# Nanobody design against a Bacteroidota response regulator

The nanobody covered a largely helical surface of a response regulator transcription factor from Bacteroidota, where polar side chains lay among leucines and beside a hydrophobic C-terminal tail. All structures and binding effects here were computed, and none was tested experimentally.

Target sequence: LQKILFSPEAKVKNIPRLTQREQEVLKLVSEGATTAVIAKQLFISPQTVETHRHNLMQKFRVSNSASLIKKAGEYGML

Starting nanobody: QVQLVESGGGLVQAGGSLRLSCAASGRTFLLSAMGWFRQAQGKEREFVATIRLSDGSTYYTNSVKGRFTISRDDATNTVYLQMNSLKPEDTAIYYCAASLFARGGLMRSQEAYLYWGQGTQVTVSS

Folding the sequences together gives this model.
Amino acid sequence: LQKILFSPEAKVKNIPRLTQREQEVLKLVSEGATTAVIAKQLFISPQTVETHRHNLMQKFRVSNSASLIKKAGEYGML
Amino acid sequence: QVQLVESGGGLVQAGGSLRLSCAASGRTFLLSAMGWFRQAQGKEREFVATIRLSDGSTYYTNSVKGRFTISRDDATNTVYLQMNSLKPEDTAIYYCAASLFARGGLMRSQEAYLYWGQGTQVTVSS
Repeated sequence: LQKILFSPEAKVKNIPRLTQREQEVLKLVSEGATTAVIAKQLFISPQTVETHRHNLMQKFRVSNSASLIKKAGEYGML
Repeated sequence: QVQLVESGGGLVQAGGSLRLSCAASGRTFLLSAMGWFRQAQGKEREFVATIRLSDGSTYYTNSVKGRFTISRDDATNTVYLQMNSLKPEDTAIYYCAASLFARGGLMRSQEAYLYWGQGTQVTVSS
């Protein structure tokens, strides 16, 4: 029987690469801000905020904000 | 957008002291951590000290513990690095950096810092 040895090093190279705007949007989403609030605070349109939210969800491979926040937390970003 | 401006660098004799300042402006409500990194000639940039803005917790690299103190002034969005008992080995360009996130290990990693100042030279002569 062959023993399988596991490396203790975690794979940290899977962290999604985020733009500056995506990081700002993620921060505000994690604090519970709505699209309208994010748009006002970042001086961008609500439609642009929704685009960033969509891109974040795609990069983290999730379909809603609660899962986004949980996944980002698992990467140590939150 | 966040802008960071360092000041307070200069030439000092070994054993002396300097106080660096970093003023943050712009959308500072986004910031969760601010800190200092340094780069000596011919070396990679290294972590020096950082402060979590929510609770004031501080973290230092081992070589500066007991000599350097990071602090903040919330009213002015300014972070300070008080550097005492300076050694020639402390000679470097000191960069202020700010991050949107303040979780433990990220606070010591330069990859977690989104905003950077232009740097201020500190030179410690023997």

Residues are numbered sequentially along each chain, without an antibody numbering scheme. All mutations were in the binder, and each variant was built on and compared with the baseline, the best design up to that point.

## 1. p.Phe29Leu + p.Ser32Thr + p.Tyr115Gln

This variant ranked worse than the starting design and was dropped. In CDR1, Phe29 had rested against target Gln41 and Ser32 had hydrogen-bonded to target Lys27, while Tyr115 in CDR3 had bonded to target Glu24. The variant could not be placed reliably, so which interaction suffered was unclear.

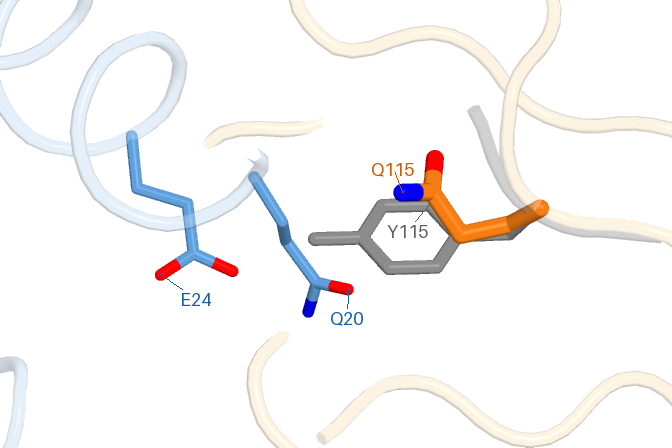
p.Tyr115Gln overlaid on the baseline pose near target Gln20 and Glu24, with the old side chain gray, the new one orange and target residues blue. These views use one predicted model apiece and draw its polar contacts as dashes; the text goes by what most predictions agree on, which may be fewer bonds.

## 2. p.Ser32Gln + p.Phe101Leu

The predicted effect of this pair was negative, and neither was kept. Phe101 in CDR3 had lain against target Lys27, Met77 and Leu78. Leucine may have covered that patch less fully, or glutamine may have been too long to reproduce serine's bond to Lys27, but no dependable binding geometry emerged.

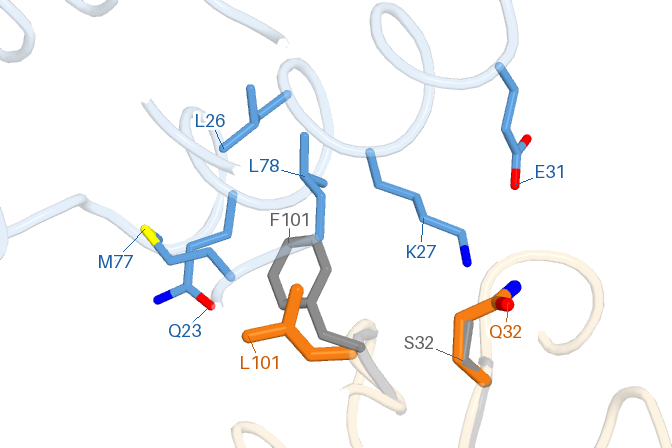
p.Phe101Leu + p.Ser32Gln overlaid on the baseline pose, with target Gln23, Lys27, Met77 and Leu78.

## 3. p.Leu31Ile + p.Leu106Ile

These mutations left the ranking about the same, and the baseline stood. CDR1 position 31 had no persistent target contact with either side chain. CDR3 position 106 switched from target Met77 to Phe6, plausibly an even trade of hydrophobic partners. Binder Arg27 also ceased to lie near target Arg21.

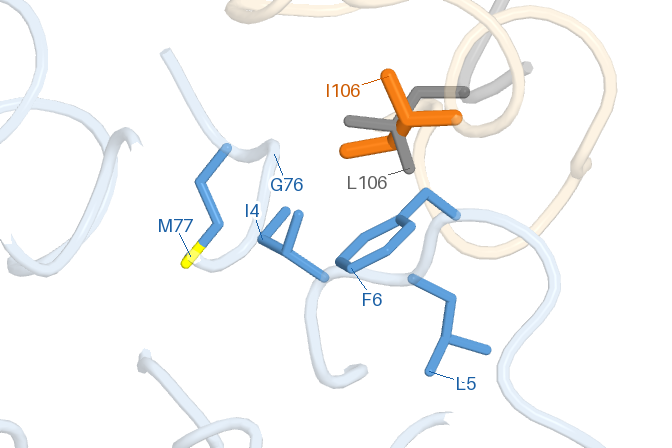
p.Leu106Ile with target Phe6, Gly76 and Met77.

## 4. p.Arg27Lys

Lysine at this CDR1 position was roughly neutral and was not adopted. Arg27 had touched target Leu42 and hydrogen-bonded to the backbone of Gln41 and Leu42, but sat near the like charge of target Arg21. Lysine instead leaned on target Leu42 and Phe43. Reduced repulsion may have offset the lost bonds.

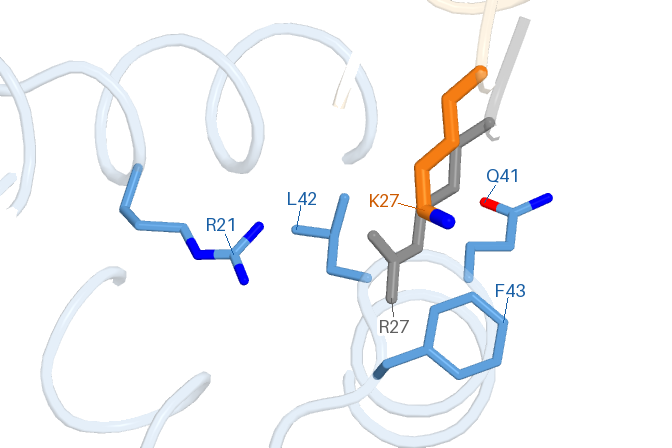
p.Arg27Lys with target Arg21, Gln41, Leu42 and Phe43.

## 5. p.Phe101Trp + p.Arg103Gly

This CDR3 pair ranked better and became the baseline. Trp101 retained the contacts with target Lys27, Met77 and Leu78, reached Leu26 and Gln23, and hydrogen-bonded to the latter. Gly103 gave up arginine's packing against target Leu78 and only grazed the tail. The larger indole ring, with its NH donor, probably suited this partly polar patch, although neither mutation was tested alone.

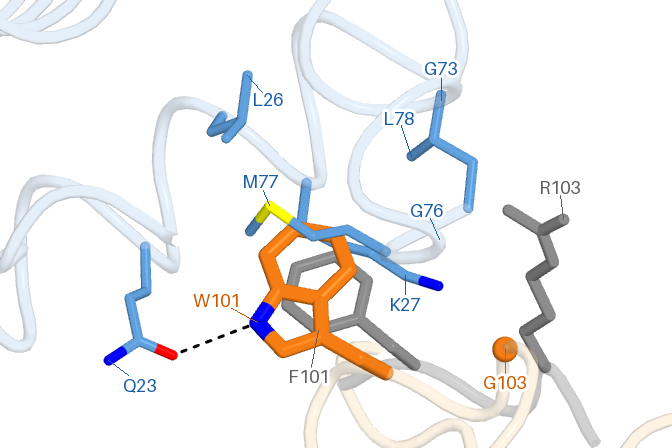
p.Phe101Trp + p.Arg103Gly with target Gln23, Leu26, Lys27, Met77 and Leu78.

## 6. p.Ser32Tyr + p.Trp101Met + p.Tyr115Ile

The predicted effect was strongly negative, and the set was discarded. The replaced side chains had hydrogen-bonded to target Lys27, Gln23 and Glu24, respectively. Methionine and isoleucine lack equivalent donors, and tyrosine is far bulkier than serine. Any of these differences could have mattered, but the modeled complex was too uncertain to tell.

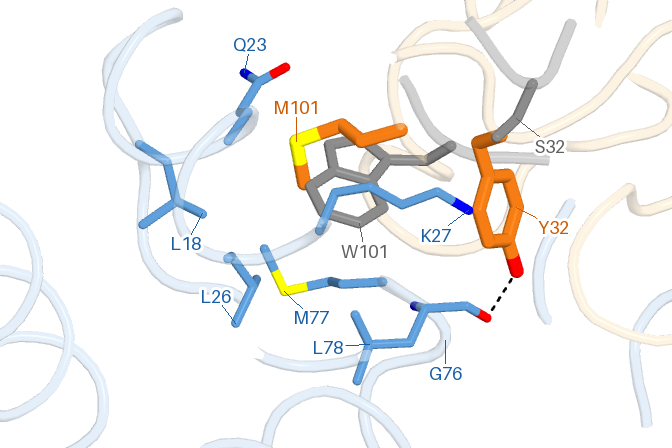
p.Trp101Met + p.Ser32Tyr with target Gln23, Leu26, Lys27 and Met77.

## 7. p.Arg27Phe + p.Leu106Met + p.Arg108Ile

Together these had a positive predicted effect and were carried forward. Phe27 traded arginine's bonds to the target backbone for nonpolar contact with Leu42 and Phe43, and removed the charge near target Arg21. Met106 kept leucine's contacts with target Val12 and Met77 while adding Ile15 and Gly76. CDR3 position 108 made no lasting contact before or after. Broader packing and less repulsion were plausible, inseparable contributions.

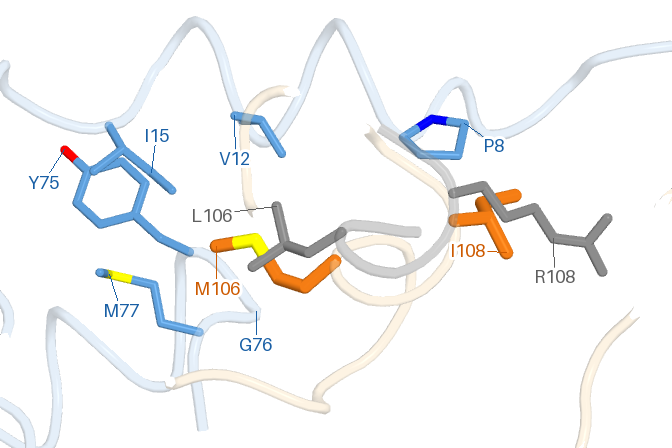
p.Leu106Met + p.Arg108Ile with target Val12, Ile15, Gly76 and Met77.

## 8. p.Ala112Gly

The glycine variant ranked better and replaced the baseline. Position 112 only brushed target Val12 in either form, but elsewhere in CDR3, Ala102 and Gly103 gained main-chain hydrogen bonds to the backbone of target Met77. Glycine's conformational freedom may have let the loop settle against the tail.

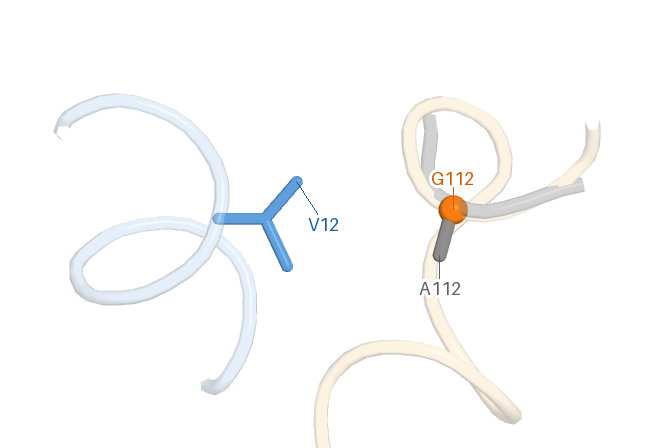
p.Ala112Gly with target Val12.

## 9. p.Ser109Thr + p.Leu114Val + p.Tyr115Lys

This CDR3 combination ranked far worse and was set aside. Ser109 had skimmed target Glu9 and Val12, Leu114 had lain against target Gln20 and Gln23, and Tyr115 had bonded to target Glu24. No trustworthy placement was obtained. Valine's shorter reach or the loss of tyrosine may have hurt, even though lysine can in principle pair with glutamate.

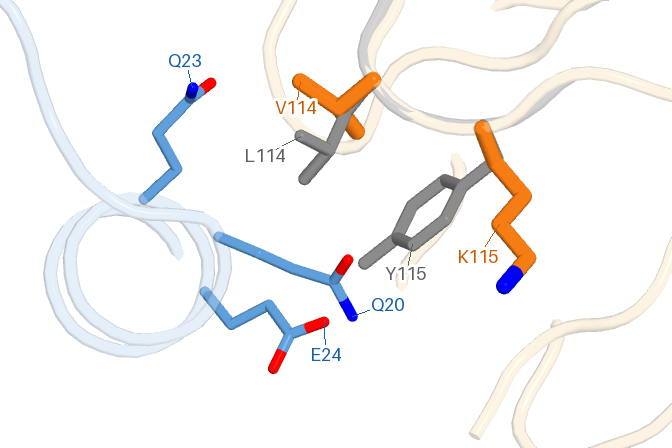
p.Leu114Val + p.Tyr115Lys overlaid on the baseline pose, with target Gln20, Gln23 and Glu24.

## 10. p.Met107Leu

This mutation had a large negative predicted effect, so methionine stayed. Neither side chain consistently touched the target, yet the nanobody shifted. Target Met77 lost its backbone bonds to binder Ala102 and Gly103 and its contact with binder Met106. Met107 may have supported the shape of CDR3 in a way that branched leucine could not.

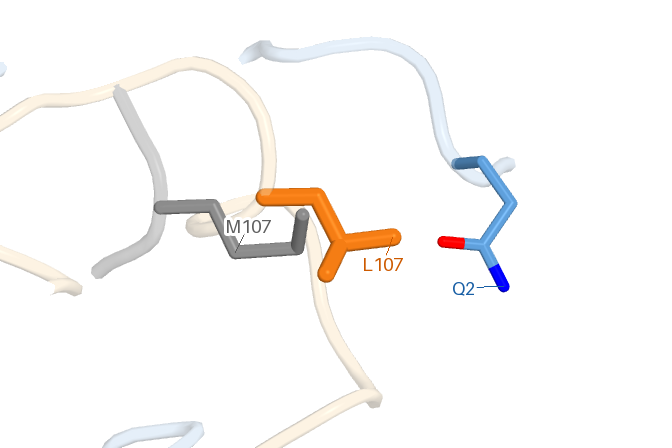
p.Met107Leu with target Gln2.

## 11. p.Leu100Met

Methionine at this CDR3 position ranked worse and was not retained. Both residues nestled against target Gln23, Glu24 and Lys27, with a backbone hydrogen bond to Lys27. Binder Glu111 no longer lay near the like charge of target Glu9, which would ordinarily help. The contacts did not explain the decline.

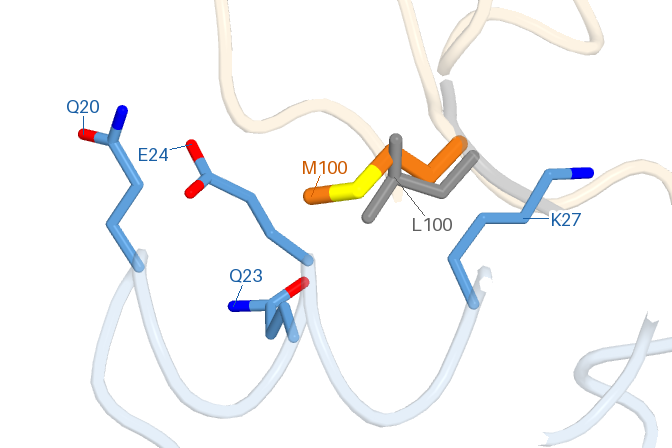
p.Leu100Met with target Gln20, Gln23, Glu24 and Lys27.

## 12. p.Phe27Val + p.Ser32Ala + p.Leu100Trp

The variant ranked far worse, leaving the baseline unchanged. Its position on the target was unresolved. Valine offered less surface to target Leu42 and Phe43, alanine lacked the hydroxyl that had bonded to target Lys27, and tryptophan may have crowded the helix where Leu100 had fitted.

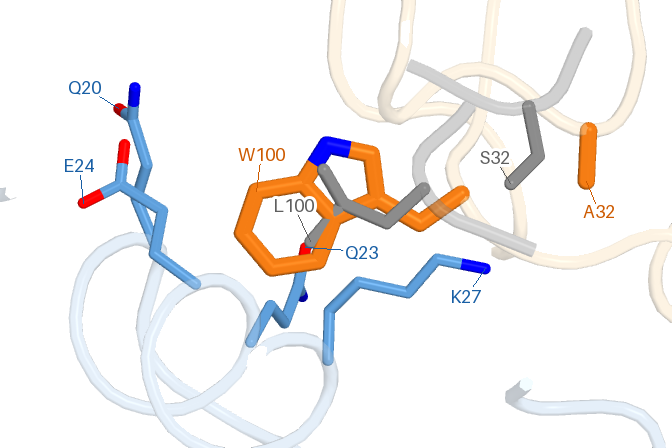
p.Leu100Trp + p.Ser32Ala with target Gln20, Gln23, Glu24 and Lys27.

## 13. p.Phe27Tyr + p.Leu30Asp + p.Leu100Gln

A strongly negative predicted effect ruled out this set. Each mutation made a packing side chain more polar. Leu30 in CDR1 had rested on target Glu24 and Leu28, so aspartate could have both lost hydrophobic contact and repelled the glutamate. Without a reliable complex, that remained conjecture.

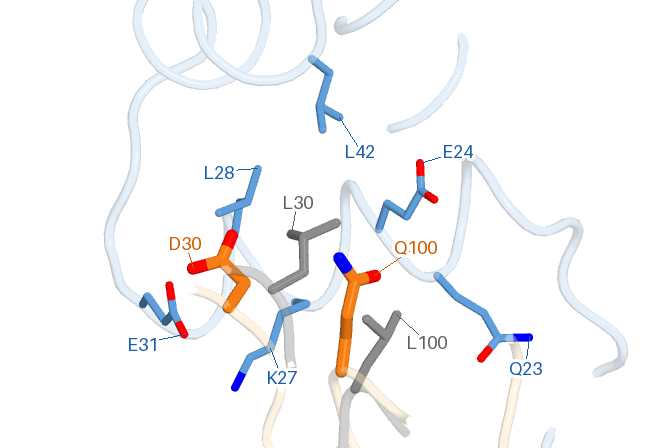
p.Leu100Gln + p.Leu30Asp overlaid on the baseline pose, with target Gln23, Glu24, Lys27 and Leu28.

## 14. p.Gly104Pro + p.Gly105Asn

The predicted effect was positive, and both CDR3 mutations joined the baseline. Asn105 settled against target Pro8, whereas glycine had only lightly touched Pro8 and Val12. Position 104 remained without a stable contact. Replacing the glycines may also have stiffened the loop in a useful shape.

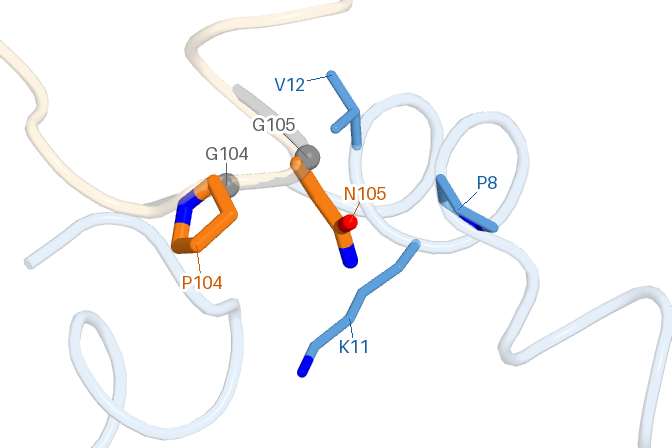
p.Gly104Pro + p.Gly105Asn with target Pro8, Lys11 and Val12.

## 15. p.Glu111Leu

This CDR3 variant ranked about level with the baseline and was not kept. Glutamate had grazed target Val12, while leucine made fuller contact with Val12 and Lys13, and binder Ser109 reached target Pro8. The extra packing brought no predicted benefit, for reasons the contacts did not reveal.

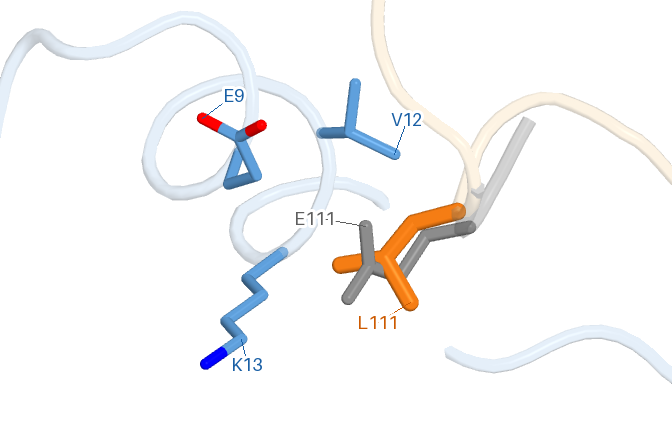
p.Glu111Leu with target Glu9, Val12 and Lys13.

## 16. p.Leu30Tyr + p.Leu114Phe

This pair ranked far worse and was rejected. Tyr30 kept target Leu28, exchanged Glu24 for Lys27 and hydrogen-bonded to Gln41. Phe114 added target Thr19 to Gln20 and Gln23, and binder Tyr115 also met Gln20. However, the nanobody moved, separating its Phe29 from target Gln41 and breaking the backbone bonds to target Met77. The larger rings may have gained local contacts at the expense of overall fit.

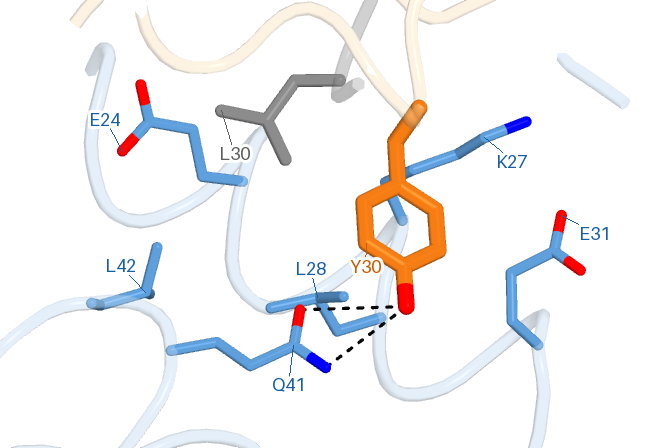
p.Leu30Tyr with target Glu24, Lys27, Leu28 and Gln41.

## Final design and target preferences

Variant 14 was the best overall and ranked far better than the start. It carried p.Arg27Phe + p.Phe101Trp + p.Arg103Gly + p.Gly104Pro + p.Gly105Asn + p.Leu106Met + p.Arg108Ile + p.Ala112Gly.

Final nanobody: QVQLVESGGGLVQAGGSLRLSCAASGFTFLLSAMGWFRQAQGKEREFVATIRLSDGSTYYTNSVKGRFTISRDDATNTVYLQMNSLKPEDTAIYYCAASLWAGPNMMISQEGYLYWGQGTQVTVSS

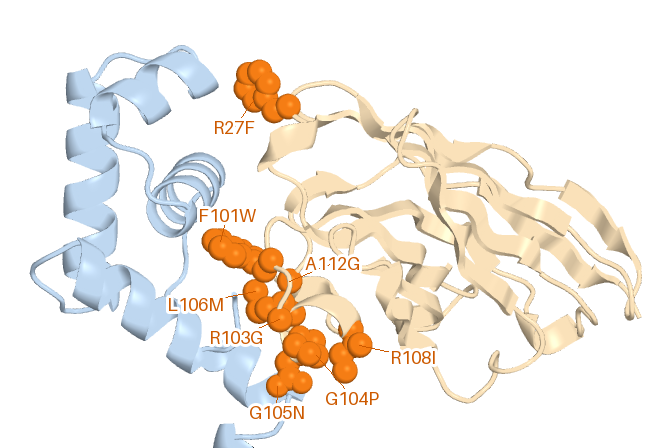
The final complex, with the target pale blue, the binder pale orange and side chains that differ from the start as orange spheres.

The predictions favored hydrophobic binder side chains matched in size to their sites: Phe27 on target Leu42 and Phe43, Leu30, Leu100 and Leu114 along the target helix from Gln20 to Leu28, Trp101 between that helix and the tail, and Met106 by target Val12, Ile15 and Met77. Hydroxyls on binder Ser32 and Tyr115 supplied bonds to target Lys27 and Glu24. Most of these preferences came from combined mutations.

Loop shape also appeared to matter. Single mutations supported binder Met107 and Gly112, both associated with CDR3 bonding to the backbone of target Met77. The predictions disfavored methionine at binder position 100, as well as combinations that replaced Ser32 or Tyr115 or swapped the helix-facing leucines for polar or aromatic residues.